Scientist: How does a small helical protein hold on to a surface where greasy leucines lie among acidic side chains and exposed loops? That is the problem at this site on molybdopterin synthase subunit MoaE from Methanothrix.

The target sequence: MISDSEIDLEEILGRSINPDYGAVVAFIGVVRADPGVLGMEVEAYDEAALEELKRIKEEAIARFGLSFVDVVHRKGRLLLGEVIVAVVCASSHRKEAFQACEYVIDELKRRVPMWKKELTEEGGRWVKGDA

The starting binder, an 86-residue minibinder: SKAAVEKLLAKFKKNRREVNKAMLDLIMAAIEKGDKKKLRELNKAAVEIAAHQKQAYALIMAGAENEKKVDKLMKKNTKIVKRVAN

Predicted complex (target, then binder):
């Protein structure tokens, strides 16, 4: 899901708890307080971004045998400290959940048409979409 | 109680949304003007705001009896926004 609303970590993680899942792995990306960085602006080509995200999730399920995968990525303007992305992968065993989470993050960064602008003390600076 | 924590968390999330939006509006305006001195001021404010929000969240999760401390942190952030808006 691509959202212009804040990410609800309690809700996302709550949905991943199930007695059928032996392991849950989550990645949380945050706007870091790097020197001179105040925030971030994220743009997405919404239809293409959602399509690629759907394919990435389907690939992760098939490749690693996931029981559950959820991905929520922010768009719009974020202040430092805000959550940019949450990736949650659940499987019977931890190895597959870890591998799938890494796969989803890496493929999201490489394939999903999103652009990030760092909001800095020197002005705005566009960078390649990166969580 | 669980209900009291949920109510306090909702109040905190509303304040966070309002504070963050106001800060982002000021940041975007300063970027458009090329006002680097203002951007440095806003950076310091954003760091302070994030620290107060982190503290407030931890207090909420520790229990609803911390509501007065959480309210104080939210008011500090509102004052920071007013200070830098001038």
């Amino acid at each position: 899901m691509i959202s212009d609303s804040e990410i609800d970590l309690e809700e996302i993680l709550g949905r991943s708890i199930n007695p059928d899942y032996g392991a849950v792995v989550a990645f949380i990306g945050v706007v870091r307080a790097d020197p001179g960085v105040l925030g971030m602006e994220v743009e997405a080509y919404d239809e293409a971004a959602l399509e690629e995200l759907k394919r990435i999730k389907e690939e992760a399920i098939a490749r690693f045998g996931l029981s559950f995968v959820d991905v929520v990525h922010r768009k719009g303007r974020l202040l430092l400290g805000e959550v940019i992305v949450a990736v949650v992968c659940a499987s019977s065993h931890r190895k597959e959940a870890f591998q799938a989470c890494e796969y989803v993050i890496d493929e999201l960064k490489r394939r999903v048409p999103m652009w990030k602008k760092e909001l800095t003390e020197e002005g705005g600076r566009w960078v390649k979409g990166d969580a | 109680s669980k209900a009291a924590v949920e109510k306090l968390l909702a109040k905190f999330k509303k304040n966070r949304r309002e504070v963050n939006k106001a800060m982002l509006d000021l940041i975007m305006a300063a970027i458009e003007k090329g006002d680097k001195k203002k951007l440095r001021e806003l950076n310091k404010a954003a760091v302070e705001i994030a620290a107060h929000q982190k503290q407030a969240y931890a207090l909420i999760m520790a229990g609803a009896e911390n509501e007065k401390k959480v309210d104080k942190l939210m008011k500090k952030n509102t004052k920071i926004v007013k200070r830098v808006a001038n």

Colleague: Every structure and outcome here is computed, and none rests on a binding measurement. The binder's first helix lays Met23, Leu24, Ile27, Met28 and Ile31 across the target's Leu38, Arg77 to Leu79, and Leu119, while its Lys13, Arg16 and Arg17 pair with acidic residues. The second helix meets the target's Leu80, Glu121 and Glu122. Each step modifies the parent sequence, the best design so far.

Scientist: What happens with L9Q, I31V, R40K and A46G?

Colleague: The modelled interaction gets much weaker, and no reliable binding arrangement emerges. In the parent, Ile31 rests on the target's Leu119 and Gly123, Arg40 on Glu121, and Ala46 on Leu79 and Leu80. Smaller side chains at 31 and 46 may loosen that fit, but the changes cannot be separated.

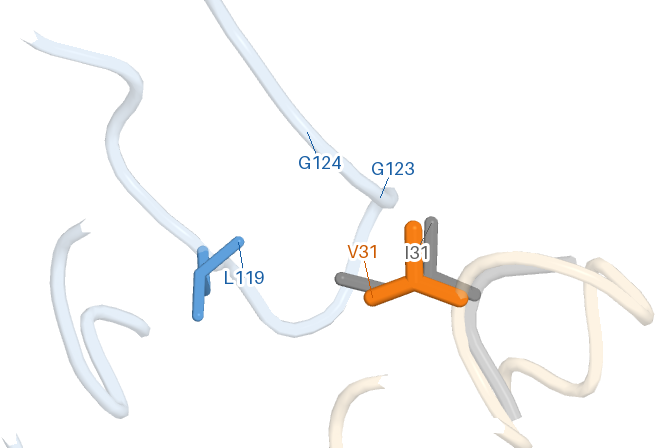
I31V near the target's Leu119, Gly123 and Gly124, with the old side chain gray, the new one orange and target residues blue. These views use one predicted model apiece and draw its polar contacts as dashes; the description keeps to bonds found in a majority of the models.

Scientist: And E18R alone?

Colleague: Predicted binding is essentially unchanged. Neither side chain makes lasting contact with the target from this first-helix position, which probably explains why reversing the charge matters so little. The parent stays.

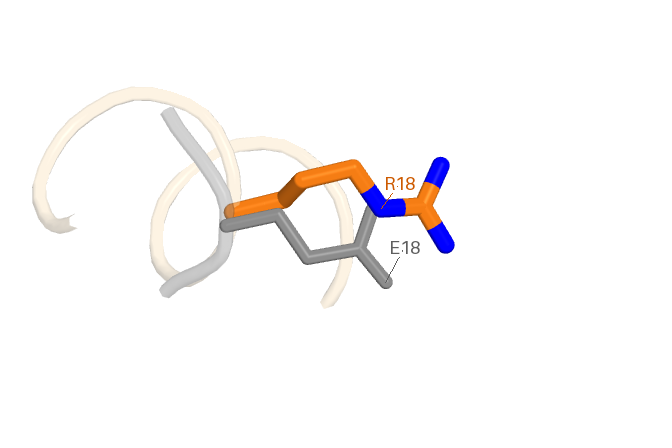
E18R, with no target residue close enough to be drawn.

Scientist: How about K13M, L24N, K36P and A50G?

Colleague: That is a far poorer predicted binder, with its placement uncertain. The changes remove the charges that let Lys13 pair with the target's Asp8 and Glu10, and Lys36 with Glu122. They also make the hydrophobic Leu24 polar, and proline and glycine could unsettle the second helix.

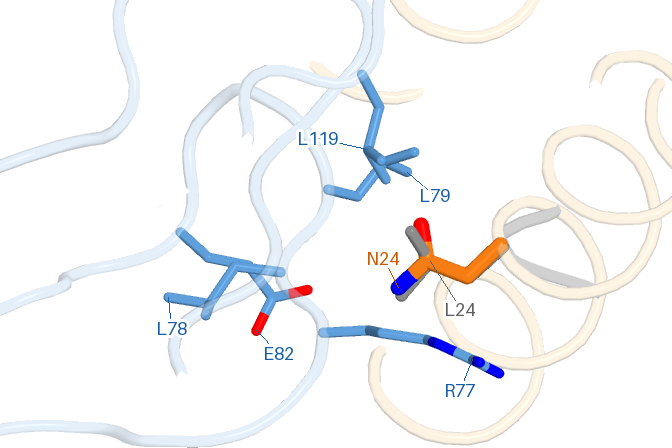
L24N overlaid on the parent's pose, near the target's Arg77, Leu78 and Leu79.

Scientist: What of R16E, R17K, K36R and A50M?

Colleague: The modelled interaction weakens sharply, leaving no dependable pose. The parent's Arg16 and Arg17 both form salt bridges with the target's Glu6, so a glutamate at 16 might repel it. Methionine also adds bulk where Ala50 only grazes the target's Leu80.

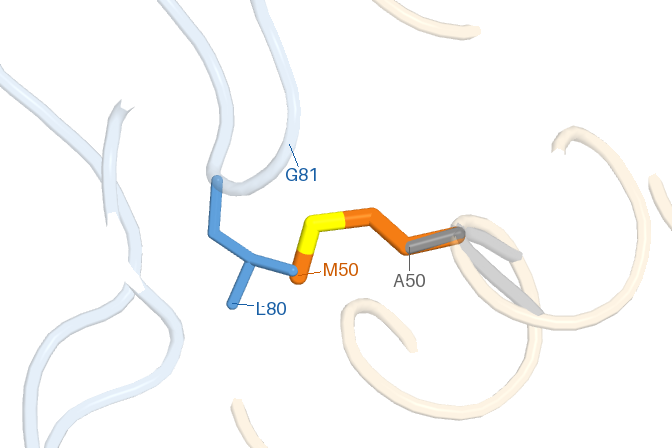
A50M overlaid on the parent's pose, near the target's Leu80 and Gly81.

Scientist: Suppose the changes are K13R, M23F, I31T and L39P.

Colleague: They give a much poorer predicted binder that cannot be placed with confidence. Met23 originally touches the target's Leu79, Ile31 its Leu119, and Leu39 its Glu121. Proline at 39 is one suspect, since it lacks the backbone hydrogen a helix needs, but the rigid ring at 23 or the polar group at 31 could also contribute.

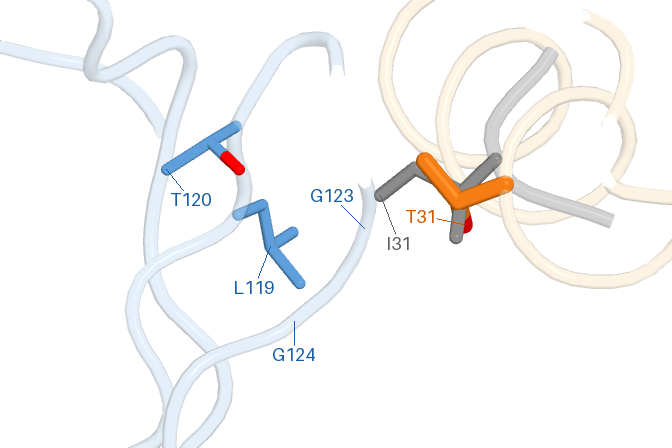
I31T beside the target's Leu119, Thr120 and Gly123.

Scientist: What does L24F do by itself?

Colleague: It makes the modelled interaction far weaker, with no trustworthy pose. Leu24 nestles against the target's Arg77, Leu78 and Leu79. Phenylalanine is hydrophobic too, so I infer that this spot selects for shape as well as greasiness.

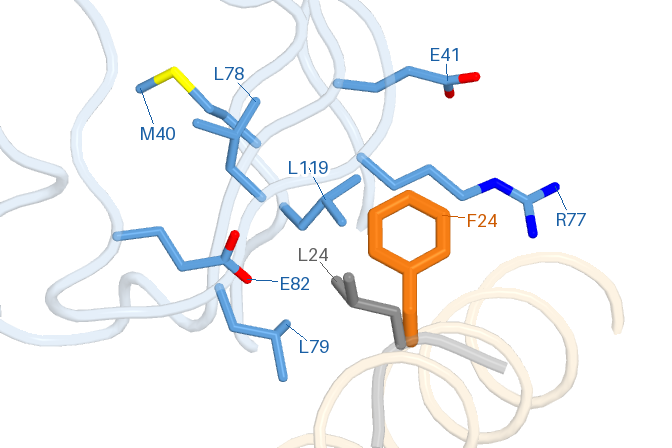
L24F near the target's Arg77, Leu78, Leu79 and Leu119.

Scientist: And N20Q, L24V, I31M and Y57R together?

Colleague: The result is a far poorer predicted binder, its position unresolved. In the parent, Asn20 hydrogen-bonds to the target's Glu82 and Tyr57 to its Glu10. Such bonds depend on reach and direction, which both replacements alter, and valine may underfill the space of Leu24.

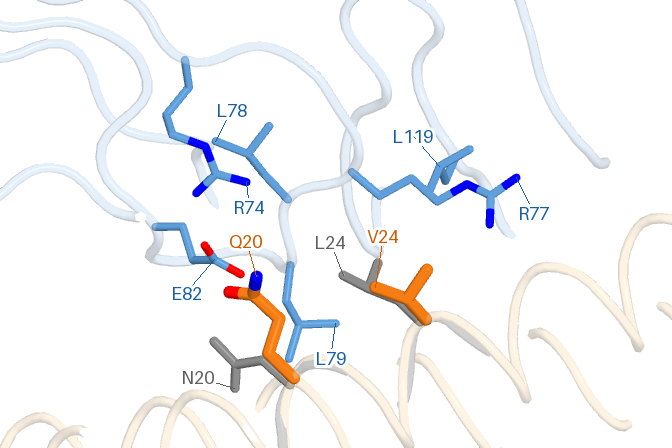
N20Q and L24V overlaid on the parent's pose, near the target's Arg77, Leu79 and Glu82.

Scientist: How do I31V, L39F, R40Y and A50S fare?

Colleague: The modelled interaction is much weaker, and no arrangement is convincing. Leu39 and Arg40 both lean on the target's Glu121. Aromatic rings might crowd that loop while removing a nearby positive charge, though this is conjecture.

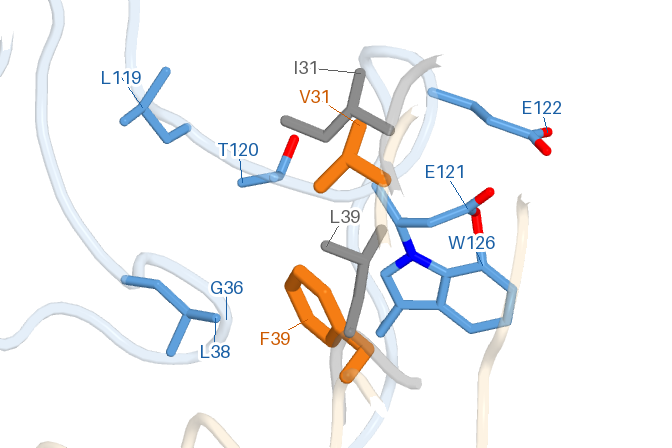
L39F and I31V near the target's Leu38, Leu119 and Glu121.

Scientist: What about K13R, N20H, L24I and A46D?

Colleague: This variant is a much poorer predicted binder, without a credible pose. Aspartate puts a charge where Ala46 meets the target's Leu79 and Leu80, which could be costly. Isoleucine branches closer to the backbone than Leu24, and histidine may miss Asn20's bond to the target's Glu82.

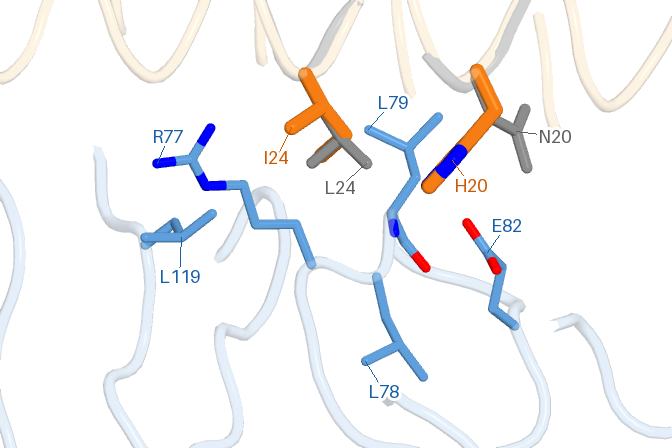
L24I and N20H overlaid on the parent's pose, near the target's Leu78, Leu79 and Glu82.

Scientist: Take I31M, V47K, I60V and E65Q.

Colleague: The modelled interaction holds about level, so the parent stays. Met31 keeps isoleucine's contacts with the target's Leu119 and Gly123, Lys47 only brushes its Ala33 and Leu80, and positions 60 and 65 make no lasting contact. The binder's Arg17 loses its packing on Glu6, and Ile27 its contact with Leu119, at no evident net cost.

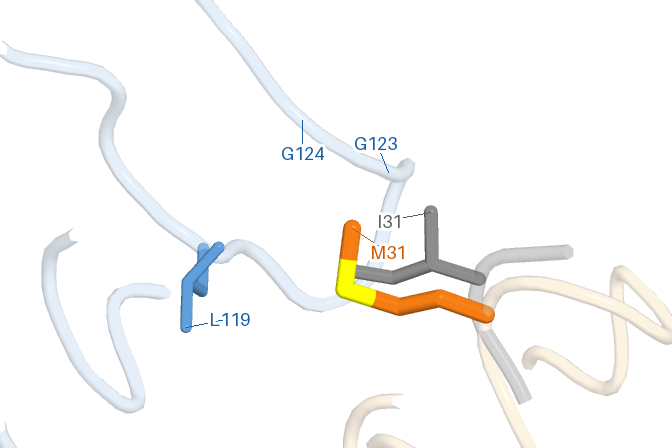
I31M beside the target's Leu119, Gly123 and Gly124.

Scientist: What does N43R do?

Colleague: It gives a better predicted binder and becomes the parent sequence. Asn43, on the second helix, touches the target's Leu38 and hydrogen-bonds to Glu121. Arginine gives up that bond but still touches both residues, lies along Pro35, Gly36 and Val37, and hydrogen-bonds to the backbone of Ala33, Asp34 and Val37. Its length and guanidinium group seem well suited to the loop's exposed carbonyl oxygens. The binder's Val47 also settles against the target's Leu80.

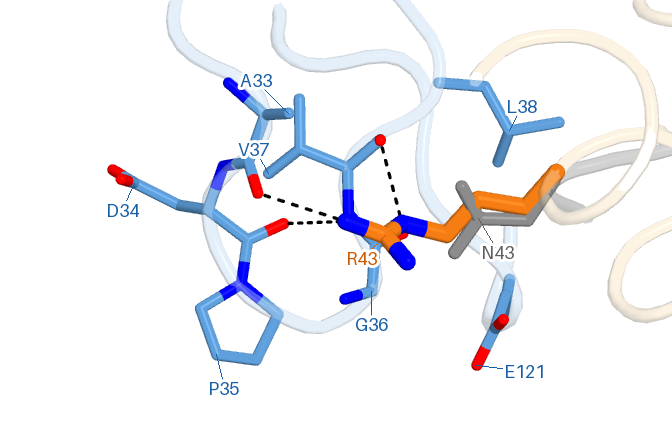
N43R beside the target's Ala33 to Leu38 and Glu121.

Scientist: And R43Q at that position?

Colleague: The modelled interaction gets weaker, so arginine stays. Glutamine keeps the backbone bond to the target's Val37 but loses those to Ala33 and Asp34, and the binder's Val47 loses its packing on Leu80. A shorter, neutral side chain apparently cannot span the loop as fully.

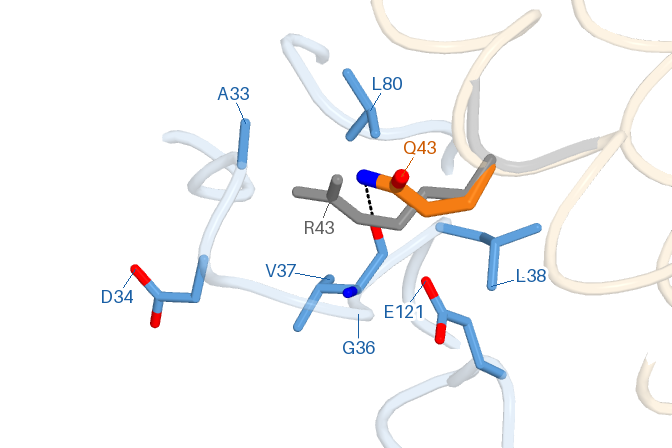
R43Q near the target's Ala33, Asp34, Val37 and Leu38.

Scientist: What comes of V47I, E48K, K54S and I60T?

Colleague: The modelled interaction gets stronger, and all of them enter the parent sequence. Ile47 sits against the target's Leu80, as valine does, while the other positions make no lasting target contact before or after. The extra carbon may improve the fit, but the contacts do not really explain the gain, and no single change can take the credit.

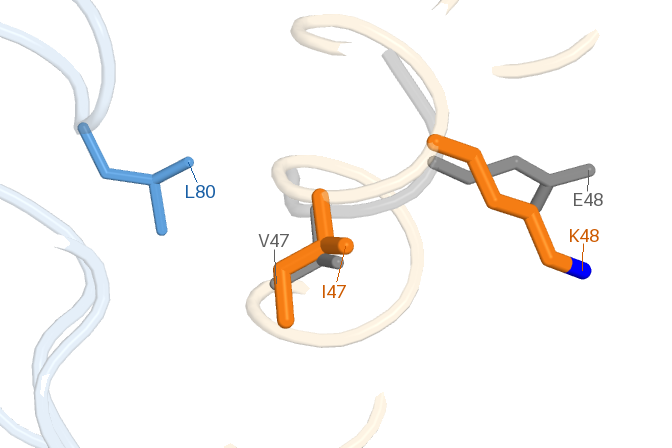
V47I and E48K, with the target's Leu80.

Scientist: How does L24H fare?

Colleague: It is a far poorer predicted binder. Histidine touches the target's Arg77 and Leu119 but loses Leu78 and Leu79, and the binder's Ile47 comes off Leu80. A new salt bridge from the binder's Asp25 to Arg77 does not compensate. As with phenylalanine, a flat ring seems a poor match here.

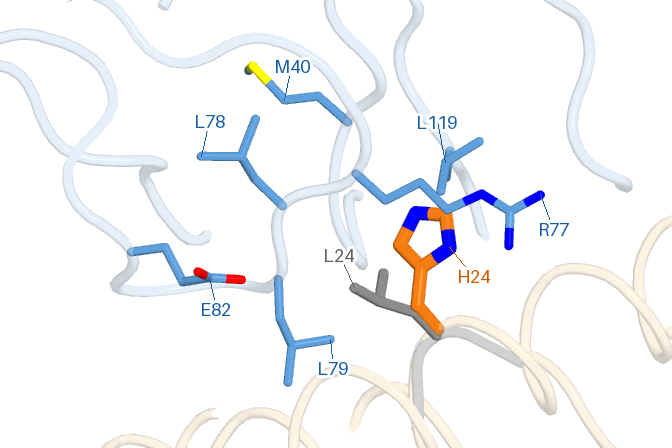
L24H near the target's Arg77, Leu78, Leu79 and Leu119.

Scientist: Consider R16M, I27Y, M28W and I31Y.

Colleague: The modelled interaction becomes much weaker. Met16 loses the salt bridge to the target's Glu6, and Tyr31 keeps Gly123 but loses Leu119. Tyr27 and Trp28 retain the old contacts, and Tyr27 even adds a hydrogen bond to the backbone of the target's Thr120. The rings may shift the binder, since its contact with Leu80 passes from Ile47 to Ala50.

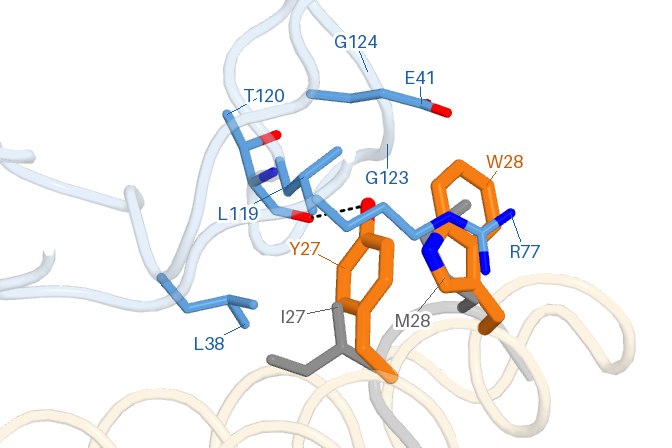
I27Y and M28W near the target's Leu38, Arg77, Leu119 and Thr120.

Scientist: And L24K?

Colleague: That makes a much poorer predicted binder. Lysine gains a salt bridge to the target's Glu82 and a hydrogen bond to the Arg77 backbone, but loses Leu79 and comes close to the like-charged Arg74. Elsewhere, the binder's Asn20 loses its bond to Glu82, Arg43 its contact with Pro35, and Ile47 its contact with Leu80. The new polar bonds appear to be worth less than leucine's fit.

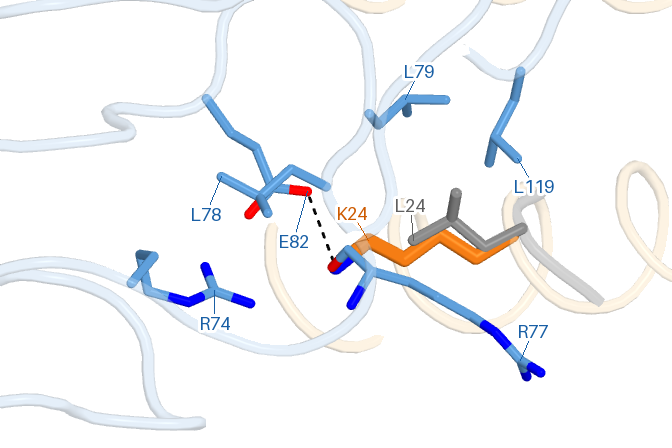
L24K near the target's Arg74, Arg77, Leu79 and Glu82.

Scientist: What about K36R alone?

Colleague: The modelled interaction is about as strong as before, and the parent stays. Arginine keeps the salt bridge to the target's Glu122, though not lysine's packing against it. Either positive side chain seems to serve.

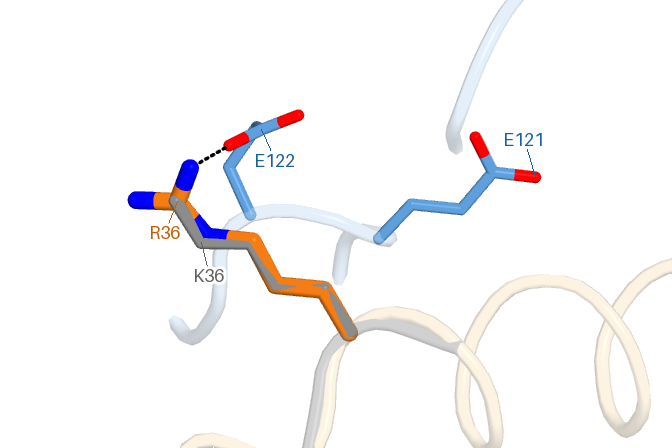
K36R beside the target's Glu121 and Glu122.

Scientist: And M28I?

Colleague: It is neither a better nor a poorer predicted binder, so methionine remains. Both side chains rest on the target's Arg77 and Leu119, suggesting that this position accepts more than one hydrophobic shape.

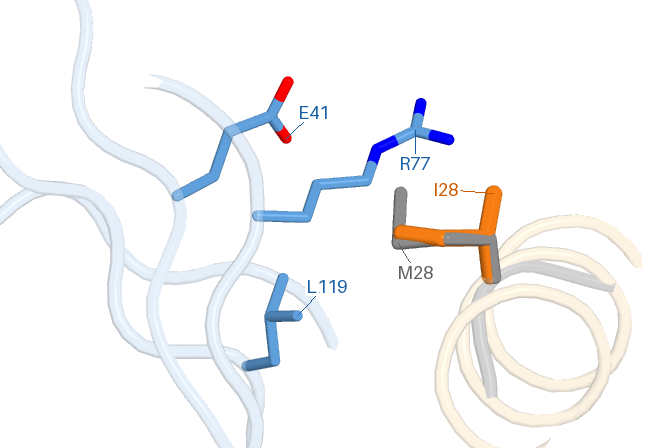
M28I near the target's Glu41, Arg77 and Leu119.

Scientist: What happens with L9V, L39G, R40K and I47M?

Colleague: The modelled interaction weakens. Gly39 only skims the target's Leu38 and Glu121, where leucine presses against Glu121, and Val9 loses a faint contact with Glu10. Lys40 still meets Glu121, and Met47 touches both Ala33 and Leu80. The binder's Asn20 also loses its bond to Glu82, and Arg43 its contact with Pro35. Glycine may loosen the helix, but its effect is not isolated.

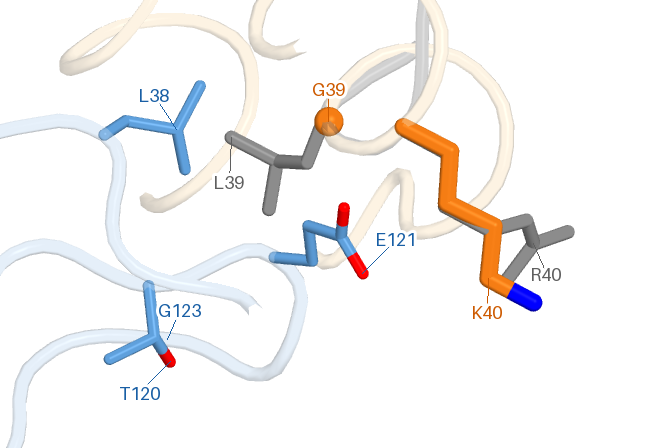
L39G and R40K near the target's Leu38, Thr120 and Glu121.

Scientist: Which design comes out best overall?

Colleague: The one carrying N43R, V47I, E48K, K54S and I60T. It is a far better predicted binder than the start, and its interface is modelled with confidence.

Its sequence: SKAAVEKLLAKFKKNRREVNKAMLDLIMAAIEKGDKKKLRELRKAAIKIAAHQSQAYALTMAGAENEKKVDKLMKKNTKIVKRVAN

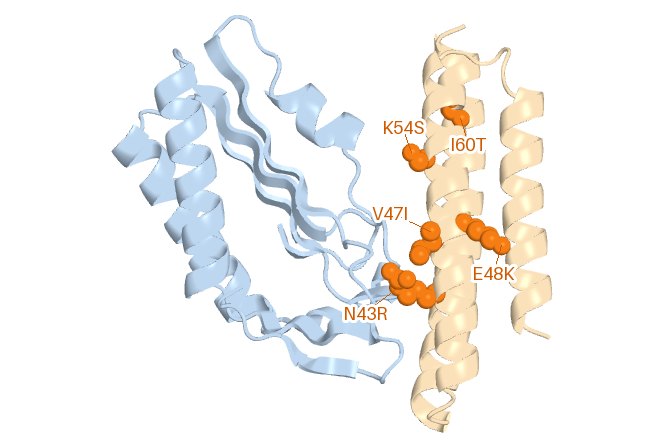
The final complex, with the target pale blue, the binder pale orange and side chains that differ from the start as orange spheres.

Scientist: So what does this target want from a binder?

Colleague: The predictions favor leucine at binder position 24, against the target's Arg77 to Leu79, flanked by nonaromatic hydrophobic side chains at 23, 27, 28 and 31, with some latitude at 28 and 31. They favor arginine at 43, reaching the backbone of the loop from Ala33 to Val37. The best design also has Ala46 and Ile47 against the target's Leu80, positive charges at 13, 16, 17 and 36 facing acidic residues, and hydrogen bonds from Asn20 and Tyr57, though most of these are not tested singly.

The clearest things to avoid are a ring or a lysine at 24 and a shorter amide at 43. Combinations that put proline or glycine into the second helix, remove the charge pairing at 13 or 16, or crowd the interface with aromatics also give weaker predicted binding.